# Side-chain swaps in a nanobody against a Halapricum HTH bat-type domain-containing protein

The target was an HTH bat-type domain-containing protein from Halapricum.

Target sequence: MDDASVSIDAVSWTDSGPHVVPVDSVTAAQQATARYAVACGYYDDPRRAHLADIAAEFDRSKSAISQRLSAVERQLVRSFVDASDDPNDRIEC

Starting nanobody, numbered sequentially along the chain: QVQLQESGGGLVQAGGSLRLSCAVSGITFSRSIMYWYRQAPGKQRELVAIIYKKGLTYYADSAKGRFTISRDNTKNTVYLQMDNLKPEDTAVYYCNAGRGDNEYWGQGTQVTVSS

Backbone model:
Amino acid sequence: MDDASVSIDAVSWTDSGPHVVPVDSVTAAQQATARYAVACGYYDDPRRAHLADIAAEFDRSKSAISQRLSAVERQLVRSFVDASDDPNDRIEC
Amino acid sequence: QVQLQESGGGLVQAGGSLRLSCAVSGITFSRSIMYWYRQAPGKQRELVAIIYKKGLTYYADSAKGRFTISRDNTKNTVYLQMDNLKPEDTAVYYCNAGRGDNEYWGQGTQVTVSS
């Protein structure tokens, strides 16, 4: 098999690799909510969808959806910082 | 009582196809988001596909182009059509239903793909 003509551009949720949130760090509901939010354009600039649109899909209040998204965002930010920071450069408040 | 019952698993040769079904009772199926997960021996359970109540779908990279999730709200059933199966697809496949803060799991069905 000649590998000269193959390229892979996909990023996915896995236990390893770039742009990965550990699978066991989010619940199934949180993951489904985050994926829906991305697909509907909630995270676009400007947004294509609003919190109310997501809440309607999940039969939940806007505050419940906001809490789910905040939990996912927290894990993403922490994972990004942990993966990119040298422990010797840790910032403390 | 909420019950999720998977079926359609089995042994198949690489390149073959299987259709998994998950019959759901005890909840309002049409208002549930449905998921397929799989777990290979010694590995963590991984998401395969989601179908939202309005029909939007999501597929993990490992499933894209080969697997199709669908639902039939008149039969309270979610399906996973699996084509061009590979040995690495060997796993126990679970359906999962989410509604509000609740999630419900089936018992799983074994899929074994031989080379």

All structures and binding changes described here came from computational prediction, not from experiment.

## Trial 1: Y58R

Swapping Tyr58 in the binder's CDR2 for arginine was predicted to impair binding. The tyrosine had lain against target Arg35 and hydrogen-bonded to it. The variant could not be placed reliably, so its contacts were unknown, but repulsion between the two arginines was a plausible cause.

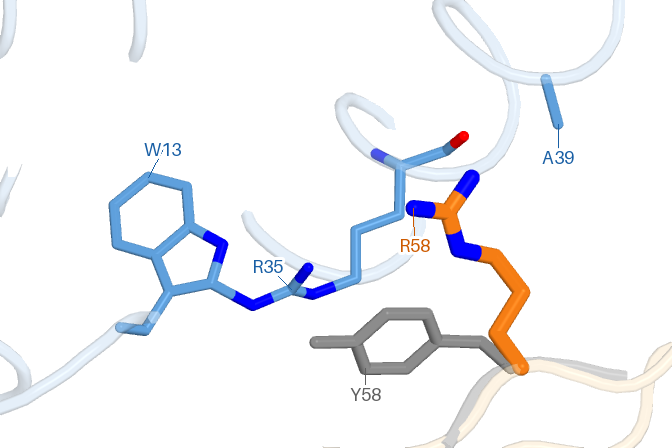
Y58R overlaid on the earlier pose, with the old side chain in gray, the new one in orange, and target Trp13, Arg35 and Ala39 in blue. Each close-up shows one of several predicted models, with close polar atoms joined by dashes; the description keeps to bonds found in a majority of the models.

## Trial 2: Y52I

Computed binding went down sharply with Y52I, also in CDR2. Binder Tyr52 had touched target Ala32, Tyr36, Glu57 and Phe58, and hydrogen-bonded to the backbone of the first two. No dependable pose emerged with isoleucine, whose short, branched side chain probably could not cover the same surface as a flat ring.

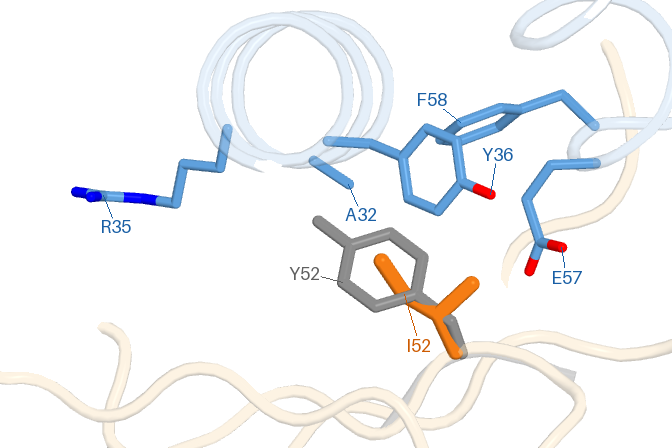
Y52I overlaid on the earlier pose, among target Ala32, Arg35, Tyr36, Glu57 and Phe58.

## Trial 3: Y52S

Serine at the same position was inferior to the incumbent by the score. The binding geometry was uncertain, but serine kept a hydroxyl while giving up the ring, which suggested that a hydroxyl on so short a side chain was no substitute for tyrosine.

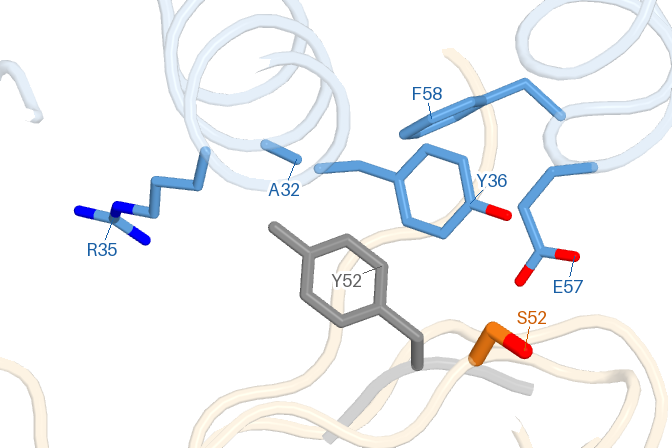
Y52S with target Ala32, Arg35, Tyr36, Glu57 and Phe58.

## Trial 4: K53F and D101W

Together, K53F in CDR2 and D101W in CDR3 were predicted to impair binding. Binder Lys53 had hydrogen-bonded to the backbone of target Ala56 and Glu57 and formed a salt bridge with target Asp59. Binder Asp101 had paired with target Arg60 and Arg68. Neutral aromatics could not replace those charge pairs, though with two swaps and no trustworthy pose, neither could be blamed individually.

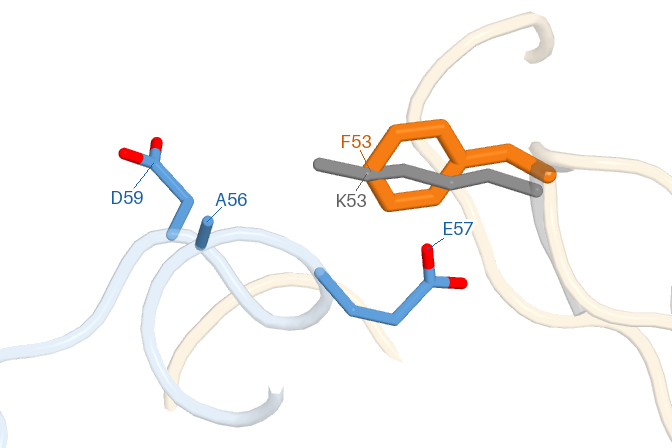
K53F beside target Ala56, Glu57 and Asp59.

## Trial 5: Y52V

With Y52V, computed binding went down, and the starting design remained the incumbent. The prediction again failed to settle on a pose. Valine, like isoleucine, was hydrophobic, so the patch around target Tyr36 and Phe58 appeared to need the reach or shape of a ring as well.

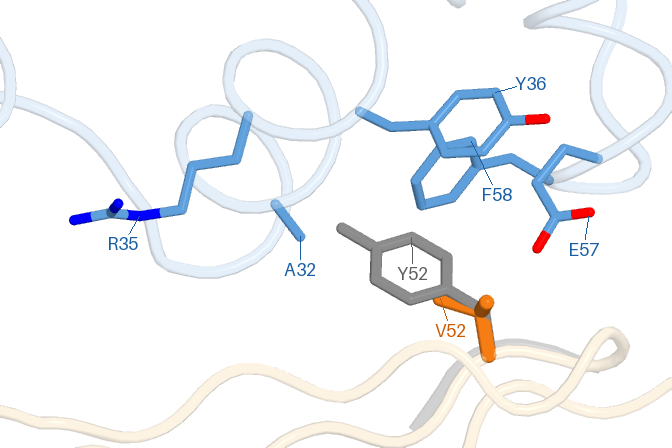
Y52V surrounded by target Ala32, Arg35, Tyr36, Glu57 and Phe58.

## Trial 6: S32Y

The CDR1 swap S32Y was superior by the score and was carried forward. Neither serine nor tyrosine made lasting contact with the target. Elsewhere, binder Gly100 gained a backbone-to-backbone hydrogen bond with target Phe58, while binder Arg31 and Lys53 lost their salt bridges to target Asp59. An indirect effect on the loops was possible, but contacts at the swapped position did not explain the gain.

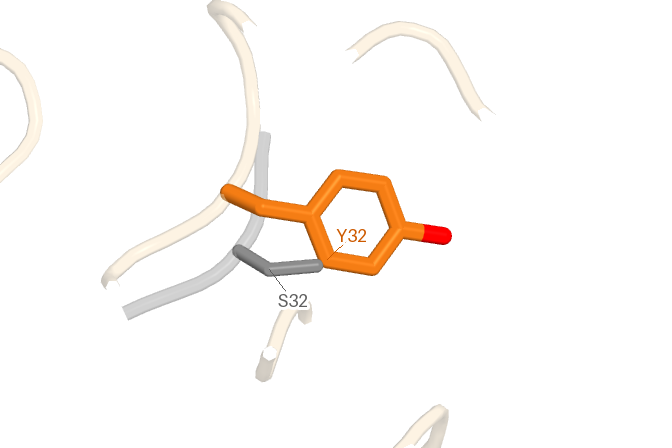
S32Y, with no target residue near enough to be drawn.

## Trial 7: L56N

Against the new incumbent, L56N in CDR2 was predicted to impair binding. Binder Leu56 had rested on target Tyr36 and Ala39, whereas asparagine only grazed Tyr36. A polar amide was probably a poor match for this nonpolar stretch of helix.

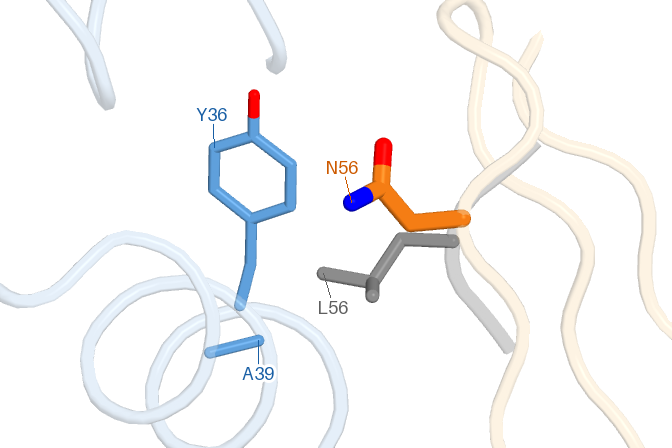
L56N next to target Tyr36 and Ala39.

## Trial 8: Y52F

Y52F left computed binding essentially unchanged, and the incumbent stayed. Phenylalanine lost the hydrogen bond to the backbone of target Ala32 but still packed against target Tyr36, Glu57 and Phe58. Taken with the earlier swaps here, this implied that the ring mattered and the hydroxyl was dispensable.

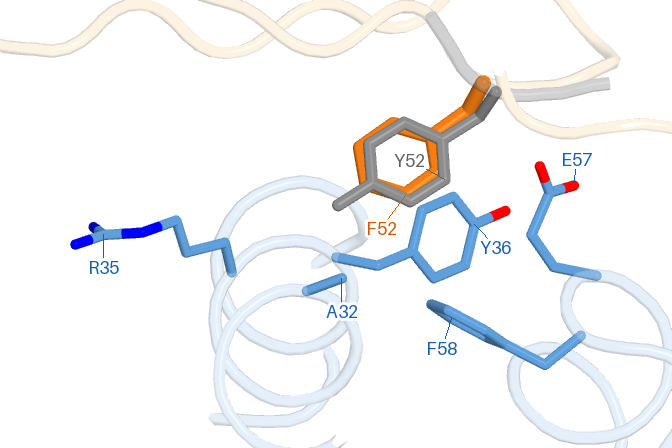
Y52F among target Ala32, Arg35, Tyr36, Glu57 and Phe58.

## Trial 9: K53Y

By the score, K53Y was far inferior. Even without its salt bridge, binder Lys53 had lain along target Glu57 and hydrogen-bonded to the backbone of target Ala56 and Glu57. The variant had no reliable placement. Backbone carbonyls near a helix end suit a flexible, positively charged donor, and a bulky neutral ring presumably could not fill that role.

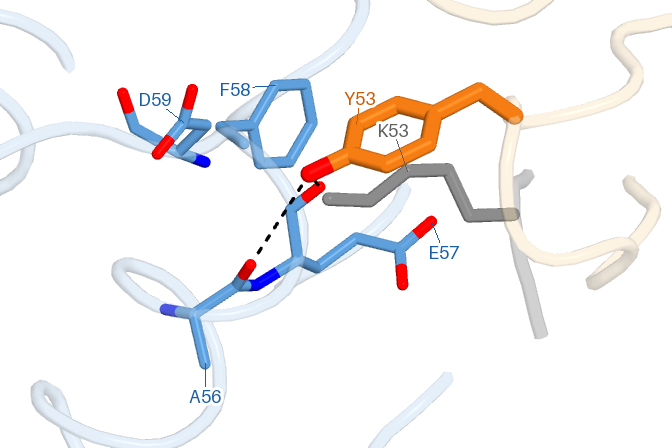
Y53 of the K53Y swap near target Ala56, Glu57, Phe58 and Asp59.

## Trial 10: Y52F and G98E

Combining Y52F with G98E in CDR3 was predicted to improve binding, and both swaps joined S32Y in the incumbent. Binder Phe52 kept the ring's packing. Where Gly98 had made no steady contact, binder Glu98 formed a salt bridge with target Arg68, and the backbone of binder Gly100 gained a hydrogen bond to target Arg60. Because Y52F alone had been neutral, the gain most likely came from G98E, which set an acid near a basic part of the target.

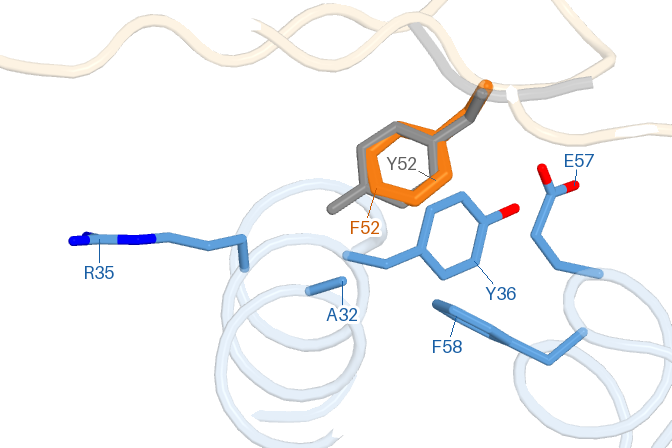
The Y52F swap of this pair, with target Ala32, Arg35, Tyr36, Glu57 and Phe58.

## Trial 11: G100F

Computed binding went down steeply with G100F in CDR3. Phenylalanine leaned on target Asp59 and Arg60 and kept the backbone hydrogen bond to Arg60, but the one to target Phe58 disappeared. The pose also shifted: binder Lys53 regained its salt bridge with target Asp59, while binder Ile33 and Glu98 lost their contacts with target Glu57 and Arg68, respectively. Glycine's small size or backbone freedom had probably let the two main chains meet.

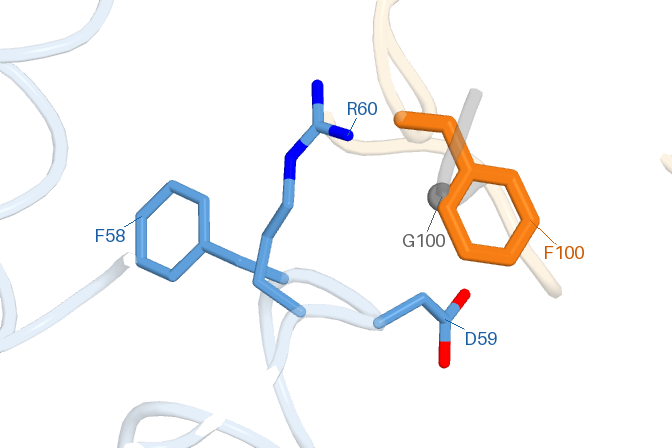
G100F beside target Phe58, Asp59 and Arg60.

## Trial 12: K53Q

K53Q was predicted to impair binding severely. Glutamine preserved the packing and hydrogen bonds with target Glu57 but lost the bond to the backbone of target Ala56. That was a modest change for so large a penalty, so losing the positive charge near acidic target Glu57 and Asp59 may also have mattered.

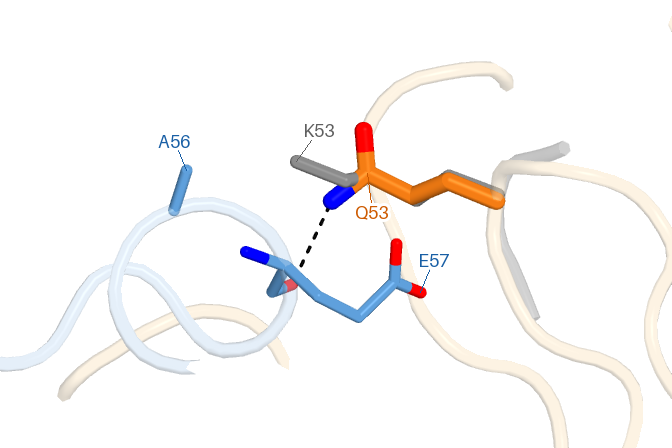
K53Q with target Ala56 and Glu57.

## Trial 13: F52L and L56R

The double swap F52L and L56R was far inferior by the score. Both original binder residues had pressed against target Tyr36, and binder Phe52 had also reached target Glu57 and Phe58. The variant gave no credible pose. Removing the ring and putting a charge on a nonpolar patch could each have hurt, but their effects were not separable.

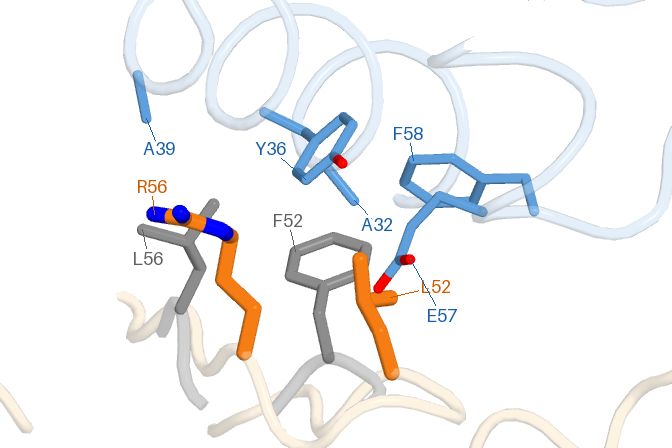
F52L and L56R with target Ala32, Tyr36, Ala39, Glu57 and Phe58.

## Trial 14: G100V

G100V sent computed binding far down. Binder Gly100 had used its backbone to hydrogen-bond with target Phe58 and Arg60, and the valine variant could not be positioned with confidence. Since two very different side chains had now fared badly, this spot seemed to need glycine's compactness or flexibility.

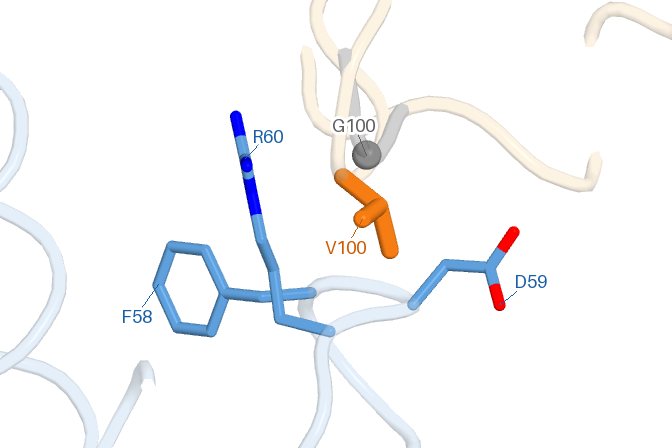
G100V overlaid on the earlier pose, near target Phe58, Asp59 and Arg60.

## Trial 15: Y58S

Computed binding went up with Y58S, which entered the incumbent. Serine still touched target Arg35 and hydrogen-bonded to it. Binder Leu47 and Ile50 now packed against that arginine too, and binder Leu56 reached target Cys40, so the smaller residue may have let this face settle closer to the helix. The gain came despite binder Glu98 losing its salt bridge with target Arg68 and binder Arg99 losing its packing against target Asp59.

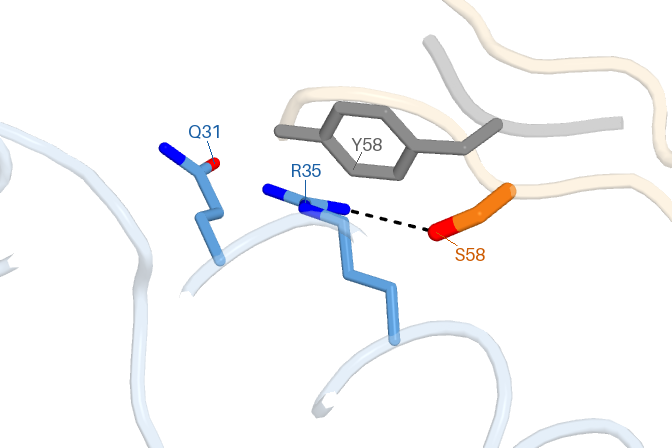
Y58S next to target Gln31 and Arg35.

## Trial 16: Y35G

The CDR1 swap Y35G was about level with the incumbent by the score and was not kept. Glycine gave up the contact between binder Tyr35 and target Ala32, and the pose moved. Binder Tyr37 met target Ala28, and binder Glu98 met target Ala29 and Phe58, while binder Ile50 and Leu56 drew away from target Arg35 and Cys40, respectively. The gains and losses apparently cancelled.

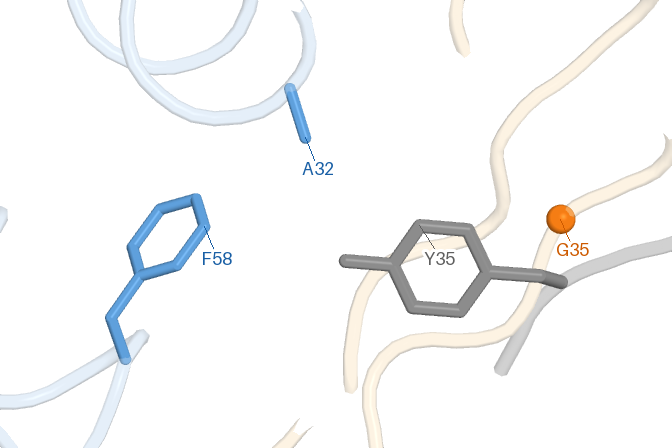
Y35G with target Ala32 and Phe58.

## The best design: S32Y, Y52F, Y58S and G98E

The incumbent from trial 15 was the best overall. It was far superior to the starting nanobody by the score, and its interface was predicted with confidence.

Final sequence: QVQLQESGGGLVQAGGSLRLSCAVSGITFSRYIMYWYRQAPGKQRELVAIIFKKGLTSYADSAKGRFTISRDNTKNTVYLQMDNLKPEDTAVYYCNAERGDNEYWGQGTQVTVSS

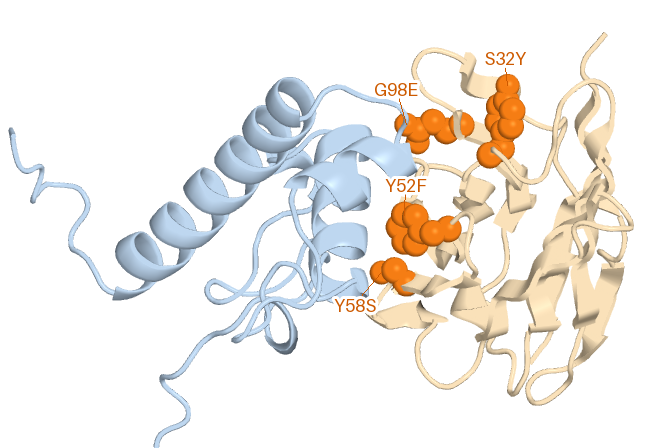
The whole final complex, with the target in pale blue, the binder in pale orange, and the side chains that differ from the start as orange spheres.

## What this target wanted from a binder

In CDR2, the predictions favored an aromatic ring at binder position 52, lying against target Tyr36, Glu57 and Phe58. They preferred lysine at 53, bonded to the backbone of target Ala56 and Glu57, and nonpolar leucine at 56, against target Tyr36, Ala39 and Cys40. At binder position 58, a small hydrogen-bonding serine did best, sharing target Arg35 with binder Leu47 and Ile50.

In CDR3, they favored glycine at 100, whose backbone bonded to target Phe58 and Arg60. Its neighbors, binder Arg99 and Asp101, paired with target Asp59 and Arg60, though neither was tested alone. Binder Tyr32 and probably Glu98 also helped computed binding, but neither held a steady target contact in the final model.

The predictions argued against nonaromatic residues at binder position 52, neutral replacements at 53, a polar amide at 56, a positive charge at 58 facing target Arg35, and added bulk at 100.